# Nanobody substitutions against a putative secondary thiamine-phosphate synthase

The starting design is a 113-residue nanobody (VHH) modelled against a patch of helices and loops on a putative secondary thiamine-phosphate synthase enzyme from Lactobacillales.

Target sequence: MELYKQKFEVETLASQVSYHDITAQIRQAVSESEIREGLITVLTAHTTCSIFLEEYAHDKNEEGEDFLQADLNRVLDHIIPPHKASYQYQYPGPKHLEAVRTWSNPQDYLPHDSIEDLFNGDGHLRASLIGNHVAIDLSNGKLGLGKTGYVYFVDFDQTRERKRTYQVTIIGNR

Starting design: QVQLVESGGGLVQPGRSLRLSCAASGYTKEIYYMAWYRQAPGKQRELVASILYVGLTYYADSVKGRFTISRDNGKNTVYLQMNSLKPEDTAVYYCNVNLTNYWGQGTQVTVSS

This is the structural model for those sequences.
């Protein structure tokens, strides 16, 4: 049994939920590992981000959004409304706000000089529902994604642009 | 232009009370977070108490049970009722809004016999 690990970065967007097809990066990691049979895990530790398997939908709306991604955003907006005002969520509370101030500088936690930069409760809750990882079968050097499966990294935090990381871990045999 | 004006400081004997106020002006958006900080000579500025728009509060351990923070959302004003004052409470008191690094001039509180 061999173990291979590789971290990747994704640049994500402010003011919109951004979905990133990371399937090619996972294939690159498999190729570099030389592992052909086993298990692939793809994980993120960012608490407002998720990783999931989904079909490539082909169609895009007038705004250029994939139909399934637009539909997911619409459903999520209905049940977990965008965090725009203080009354929508109990988060962030006073203890959390004091912790944030001790962790960083205003440039980091208020990049737009606005208290709404801290209103990302929707992002946290969405990530909790979707999950932060996938497991993928690896057989004959190929990802077990089925005919139409792709892996997406999503950043549900709309408050700022971020550099995010995810880790590909492969366990198996050559 | 954002302005913070602290008032209500003074010289008092131990065991007495003071009430501080801070008016915030020049804000066009909701003031979610309001807080009192204090800085004694030769020390770092430290949090005393904070209050959110919805009334949730937080207090430093050194002032719990003696100090009460409150706010008037209609006036964008935060208050600090300081009871049972001790010499250790001697400091310049500053208010802060929305966690910015913007600070007013502060108000001096001196507790001495």
């Amino acid at each position: 049994m061999e173990l291979y690990k590789q971290k990747f970065e994704v640049e994500t967007l402010a003011s919109q939920v951004s979905y990133h097809d990371i399937t090619a990066q996972i294939r690159q990691a498999v190729s570099e590992s030389e592992i052909r049979e086993g298990l692939i895990t793809v994980l993120t530790a960012h608490t407002t981000c998720s990783i999931f398997l989904e079909e490539y939908a082909h169609d895009k709306n007038e705004e250029g959004e994939d139909f399934l991604q637009a539909d997911l955003n619409r459903v999520l907006d209905h049940i977990i409304p965008p965090h725009k005002a203080s009354y929508q969520y109990q988060y962030p509370g006073p203890k959390h706000l004091e912790a944030v101030r001790t962790w960083s500088n205003p440039q980091d936690y208020l990049p737009h000089d606005s208290i709404e930069d801290l209103f990302n409760g929707d992002g946290h809750l969405r990530a909790s529902l979707i999950g932060n990882h996938v497991a993928i079968d690896l057989s004959n050097g190929k990802l077990g994604l089925g005919k139409t499966g792709y892996v997406y990294f999503v950043d549900f935090d709309q408050t700022r642009e971020r550099k995010r990381t995810y880790q590909v871990t492969i366990i198996g045999n050559r | 232009q954002v302005q913070l004006v602290e008032s209500g400081g003074g010289l008092v004997q131990p065991g007495r009370s003071l009430r501080l106020s801070c008016a915030a002006s020049g804000y066009t958006k909701e003031i979610y977070y309001m807080a009192w900080y204090r800085q004694a000579p030769g020390k770092q500025r430290e949090l005393v108490a904070s209050i959110l728009y919805v009334g949730l509060t937080y207090y430093a351990d050194s002032v719990k049970g003696r100090f009460t923070i409150s706010r008037d959302n209609g006036k964008n004003t935060v208050y600090l009722q300081m009871n049972s004052l001790k010499p250790e409470d001697t400091a310049v008191y500053y208010c802060n809004v929305n966690l910015t690094n913007y600070w007013g001039q502060g108000t001096q509180v001196t507790v001495s016999s």

Numbering runs sequentially along each chain and follows no antibody scheme. In CDR1, binder Y32 lies among target S86, L97, I115 and F119, while CDR2 covers target P94. Binder Y33 and framework Y37 hydrogen-bond to target E98, and both Y37 and CDR3 engage target R101.

All structures and binding outcomes here are computer predictions, and none has been measured. Each step modifies the parent sequence, meaning the best design up to that point.

## Step 1: S50->E/N101->S

Binder S50 in CDR2 only grazes target P94 and E98, and binder N101 in CDR3 rests on target P106. The pair is predicted to weaken binding greatly, so the parent sequence stays. No reliable pose emerges. A glutamate at 50 may be repelled by target E98, although the change at 101 could also contribute.

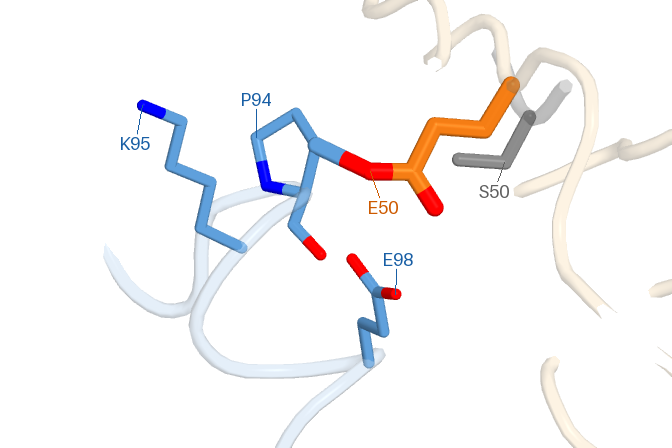
S50->E near target P94, K95 and E98, with the old side chain in gray, the new one in orange and target residues in blue. These views use one predicted model apiece and draw its polar contacts as dashes; some don't hold up in repeat predictions, and the text doesn't count them.

## Step 2: N98->L/T100->L

In CDR3, binder N98 lies against target I115, and the backbone of binder T100 hydrogen-bonds to target R101. Predicted binding is much weaker with the two leucines, and neither is kept. The variant cannot be placed with confidence. Leucine can make the same backbone bond, so added bulk or a changed loop shape is a more plausible cause.

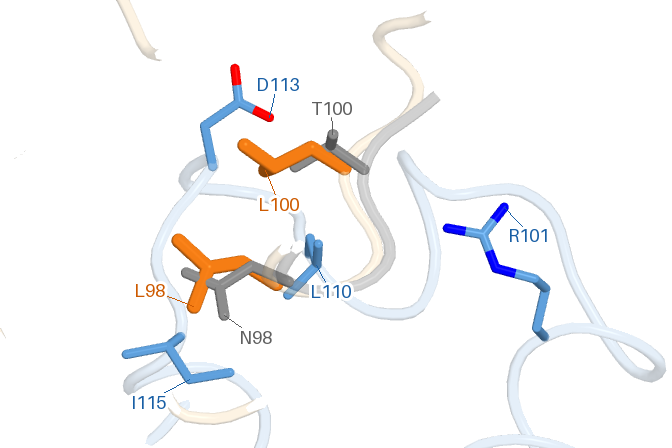
N98->L/T100->L with target R101, L110, D113 and I115.

## Step 3: L52->F/L99->G

Binder L52 covers target G93 and P94. Binder L99 sits among target L97, R101 and Y109, bonding to the last two through its backbone. These substitutions are predicted to weaken binding sharply and are dropped. There is no dependable pose to inspect. Glycine presumably gives up hydrophobic contact and loosens CDR3, while phenylalanine may be too large at 52.

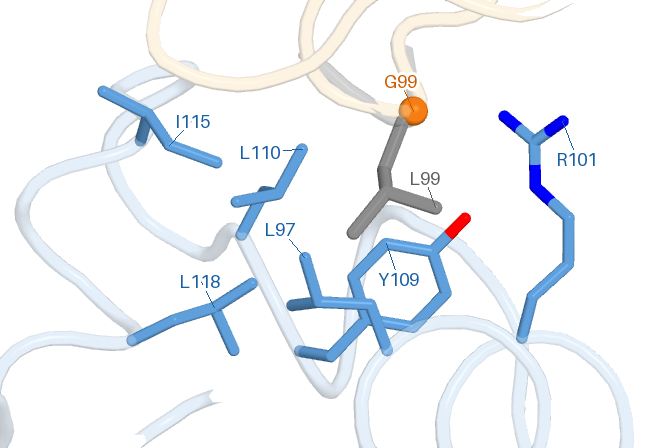
L99->G laid onto the parent's pose, among target L97, R101, Y109 and I115.

## Step 4: S50->H/Y58->W

Binder S50 has only marginal contact with target P94 and E98, whereas binder Y58, also in CDR2, lies across target P94, K95 and E98. Modelled binding weakens, leaving the parent sequence in place. The new contacts are uncertain, but two larger rings may crowd this face of the target helix.

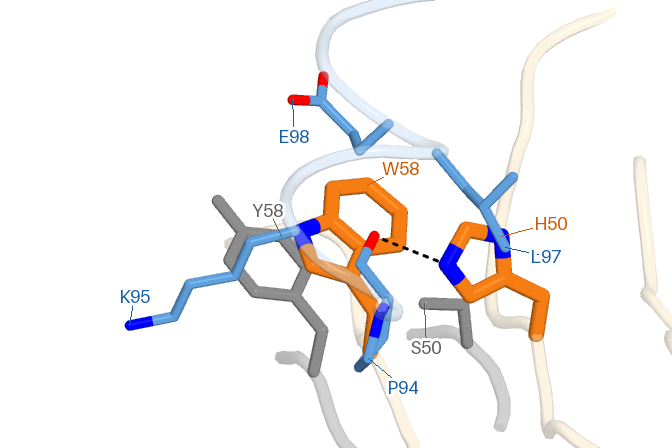
S50->H/Y58->W beside target P94, K95, L97 and E98.

## Step 5: S50->D/Y58->W

Tryptophan again replaces binder Y58 over target P94, K95 and E98, now with aspartate replacing the nearby S50. The prediction is a large weakening of binding, and the pair is discarded. No trustworthy pose results. This variant differs from the previous one only at 50, so aspartate appears less suitable there than histidine, perhaps because it brings negative charge close to target E98.

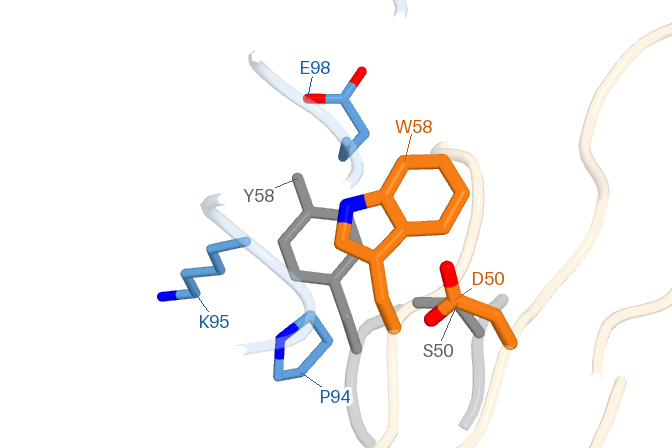
S50->D/Y58->W beside target P94, K95 and E98.

## Step 6: Y58->D/N98->D

Aspartates replace binder Y58, which contacts target P94, K95 and E98, and binder N98, which contacts target I115. Together they are predicted to strengthen binding, and this variant becomes the parent sequence.

Binder D58 still meets target P94 and K95 and adds a salt bridge to that lysine, while binder D98 stays on target I115. Elsewhere, binder Y32, Y53 and V54 gain contact with target P92, S86 and Y87 respectively, and binder L56 eases off target P94. The charge pair is a likely source of the gain, though the two substitutions are not tested separately.

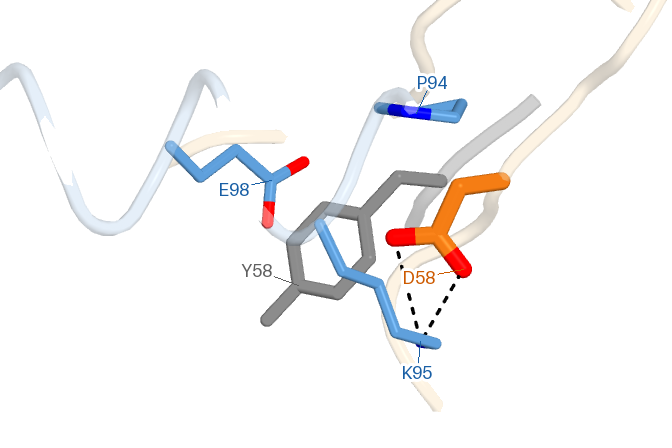
Y58->D with target P94, K95 and E98.

## Step 7: L56->R/D58->Y

Binder L56 now just brushes target P94, and binder D58 pairs with target K95. Placing arginine at 56 and restoring tyrosine at 58 is predicted to weaken binding, so neither carries forward.

R56 scarcely reaches target Q90, and Y58 contacts target P94 without the salt bridge. Binder Y32 also loses its packing against target P92, as does binder L99 against target I115. This fits a useful role for the charge pair, although the arginine may carry its own cost.

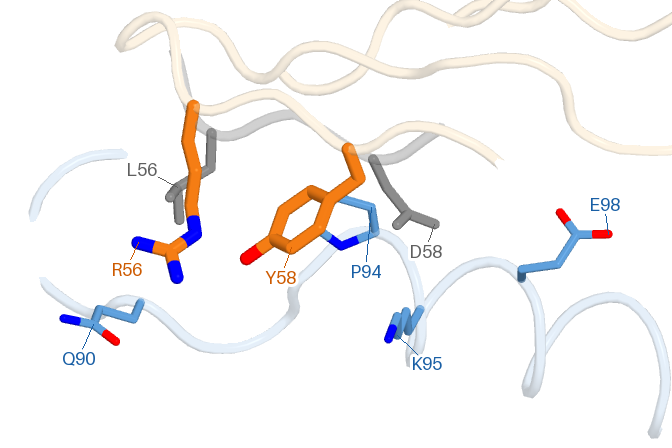
L56->R/D58->Y near target Q90, P94, K95 and E98.

## Step 8: Y33->R/L56->I

In the parent sequence, binder Y33 leans on target L97, and binder L56 lightly touches target P94. Computed binding weakens severely, and the variant is set aside. Its placement is unresolved. Arginine may be a poor substitute for an aromatic ring against the target's leucine, and it is the more drastic of the two changes.

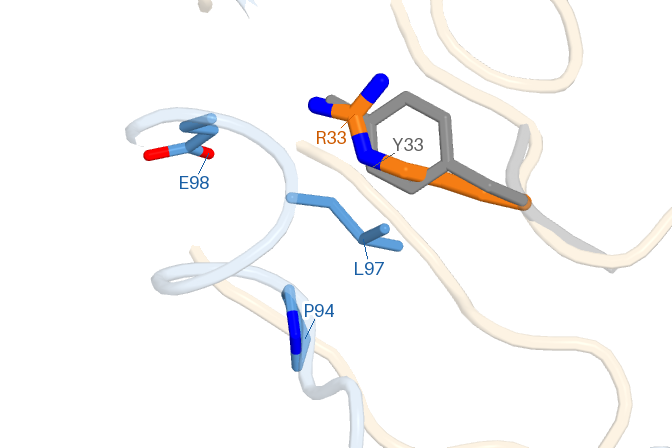
Y33->R laid onto the parent's pose, near target P94, L97 and E98.

## Step 9: K29->Y/Y32->A

Binder K29 skims target S114 and E116. Binder Y32 nestles among target S86, P92, L97, I115 and F119 and hydrogen-bonds to the P92 backbone. This pair is predicted to weaken binding and is not retained.

Y29 makes no lasting contact, A32 reaches only target I115, and binder Y53 loses its contact with target S86. Alanine probably leaves much of the tyrosine's site empty, and its side chain cannot supply the hydrogen bond.

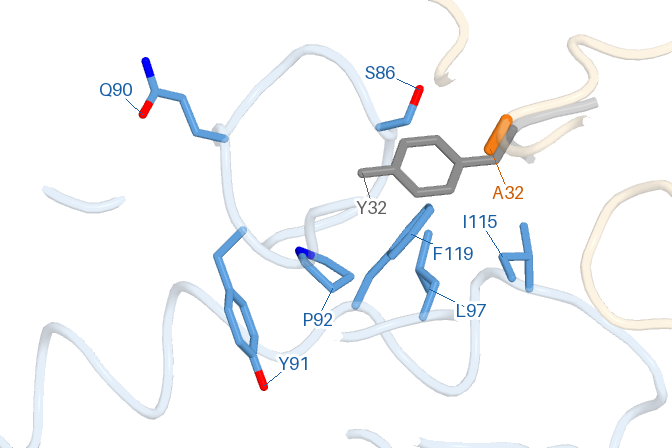
Y32->A among target S86, P92, L97, I115 and F119.

## Step 10: Y32->L/T57->L

Leucines replace binder Y32, with its broad contacts and its bond to the target P92 backbone, and binder T57, which hardly meets target P94. The result is far weaker predicted binding, and the parent sequence is unchanged. No clear pose is found. Hydrophobic bulk alone may be insufficient at 32, but the contacts do not explain why this pair fares worse than the one containing alanine.

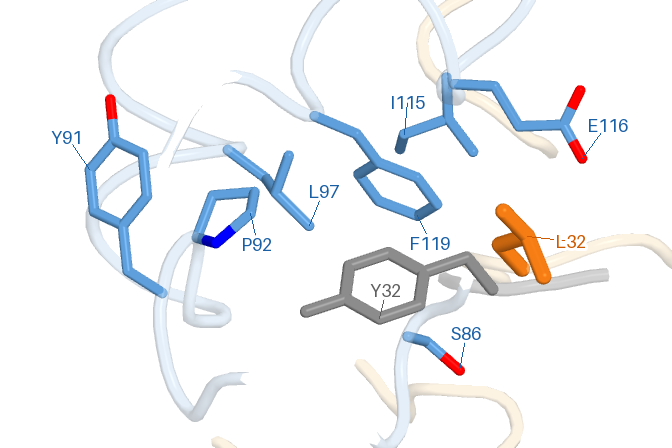
Y32->L among target S86, P92, L97, I115 and F119.

## Step 11: I31->T/D98->L

Binder I31 has no consistent contact with the target, and binder D98 rests on target I115. Changing both is predicted to weaken binding greatly, so both stay as they are. The variant has no reliable placement. Leucine at binder 98 has now appeared in two heavy losses, suggesting that a small polar residue suits the position despite its hydrophobic neighbor. I31 could also help shape CDR1.

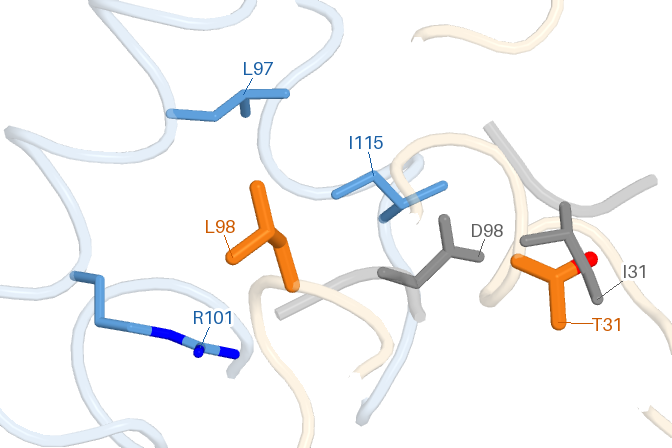
I31->T/D98->L laid onto the parent's pose, with target L97, R101 and I115.

## Step 12: Y33->R/S50->D

Binder Y33 contacts target L97, while binder S50 sits at the edge of target P94. Predicted binding weakens steeply, and the pair is rejected. No pose is firm enough to read. Each substitution has already featured in a large loss, so removing the ring and placing an acid near target E98 may both be costly.

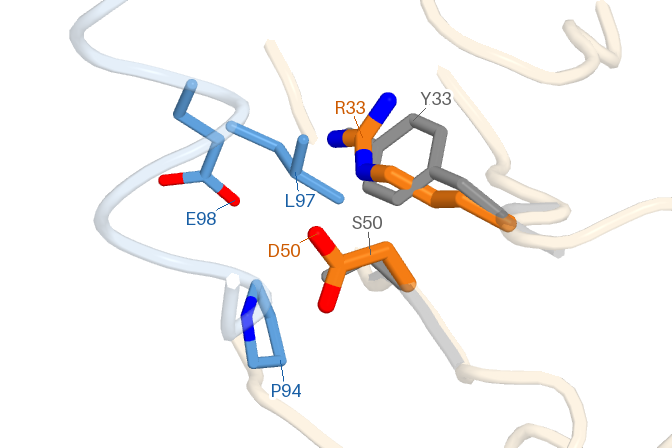
Y33->R/S50->D laid onto the parent's pose, near target P94, L97 and E98.

## Step 13: V54->I/L56->I

In CDR2, binder V54 lies against target Y87, and binder L56 makes glancing contact with target P94. The two isoleucines are predicted to strengthen binding, and both enter the parent sequence.

I54 keeps target Y87 and adds target Q90, while I56 settles against target Q90 and P94. An extra carbon at 54 and a shifted branch at 56 seem to improve the fit. Since I56 is tolerated here, Y33->R becomes the likelier cause of the loss in step 8.

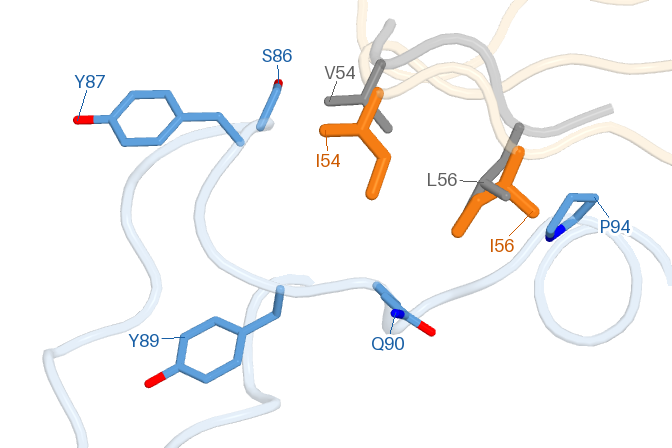
V54->I/L56->I with target Y87, Q90 and P94.

## Step 14: I54->T/L99->W

Binder I54 touches target Y87 and Q90, and binder L99 fits among target L97, R101, Y109 and I115. Modelled binding becomes much weaker, so the parent sequence stands. The new contacts cannot be established. Tryptophan may overfill the site at 99, and threonine offers less hydrophobic surface at 54. Together with the glycine variant, this suggests a preference for medium size at 99, though neither change is isolated.

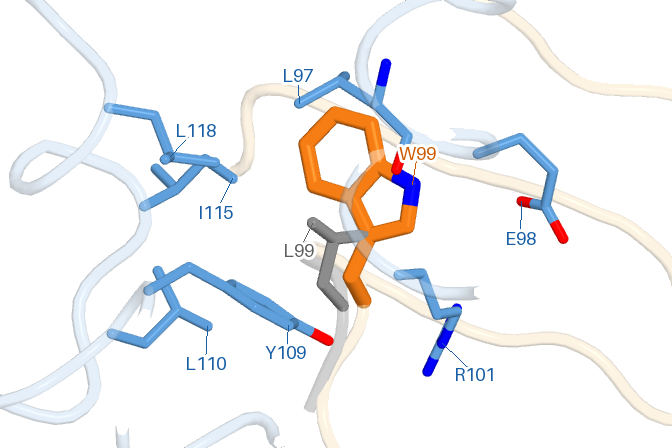
L99->W laid onto the parent's pose, among target L97, R101, Y109 and I115.

## Step 15: E30->D/Y32->R

Binder E30 has only faint contact with target S86. Binder Y32 occupies the site lined by target S86, P92, L97, I115 and F119, bonding to the P92 backbone. This pair is predicted to strengthen binding and is carried forward.

D30 remains peripheral. R32 hydrogen-bonds to the backbone of target S86, Y89, Q90 and P92 while still lying against target S86, P92, I115 and F119. Binder K29 gains contact with target E116, and binder Y33 with target E98. Arginine plausibly suits the site because its long chain preserves packing while its guanidinium group donates hydrogen bonds to the loop's carbonyls. Tyrosine offers part of that combination, whereas alanine and leucine lack both the reach and a side-chain donor. A contribution from D30 cannot be excluded.

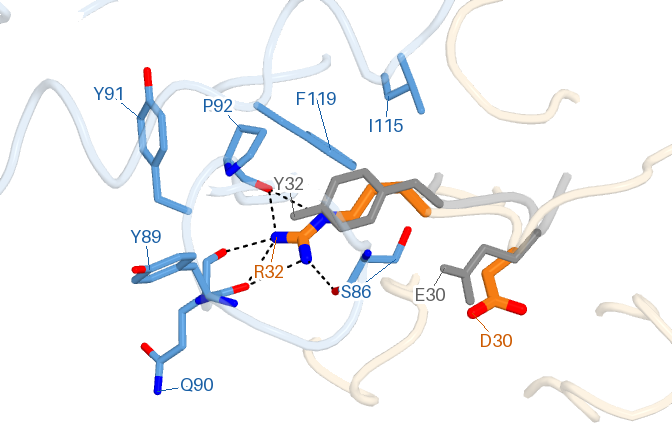
E30->D/Y32->R with target S86, Y89, Q90, P92, I115 and F119.

## Final design: E30->D/Y32->R/V54->I/L56->I/Y58->D/N98->D

The best design combines the substitutions from steps 6, 13 and 15. It is predicted to bind far more strongly than the starting design, with moderate confidence in the modelled interface.

Final sequence: QVQLVESGGGLVQPGRSLRLSCAASGYTKDIRYMAWYRQAPGKQRELVASILYIGITDYADSVKGRFTISRDNGKNTVYLQMNSLKPEDTAVYYCNVDLTNYWGQGTQVTVSS

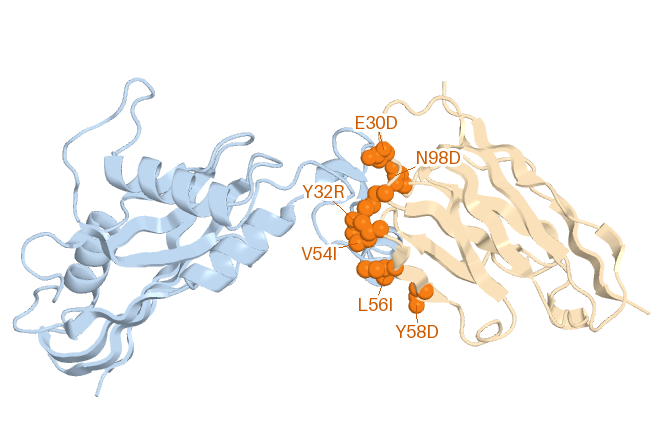
The whole final complex, with the target in pale blue, the binder in pale orange and side chains that differ from the start as orange spheres.

## What this target wants from a binder

The predictions favor a long hydrogen-bond donor at binder 32, with arginine the best of those tried, to engage the backbone of the target loop from S86 to P92. In CDR2 they favor isoleucines at 54 and 56 against target Y87, Q90 and P94, and aspartate at 58 opposite target K95.

Retained residues carry much of the remaining modelled interface. Binder Y33 and Y37 hydrogen-bond to target E98, binder N96 bonds to target R101, and binder K29 forms a salt bridge with target E116. Binder L52 and L99 supply medium-sized hydrophobic side chains against target P94 and L97 respectively.

Because substitutions come in pairs, individual preferences remain inferences. With that limit, the predictions favor keeping binder 50 small and uncharged and binder 98 small and polar. On the binder they disfavor acids at 50, alanine or leucine at 32, arginine at 33, tryptophan at 58, leucine at 98, and glycine or tryptophan at 99.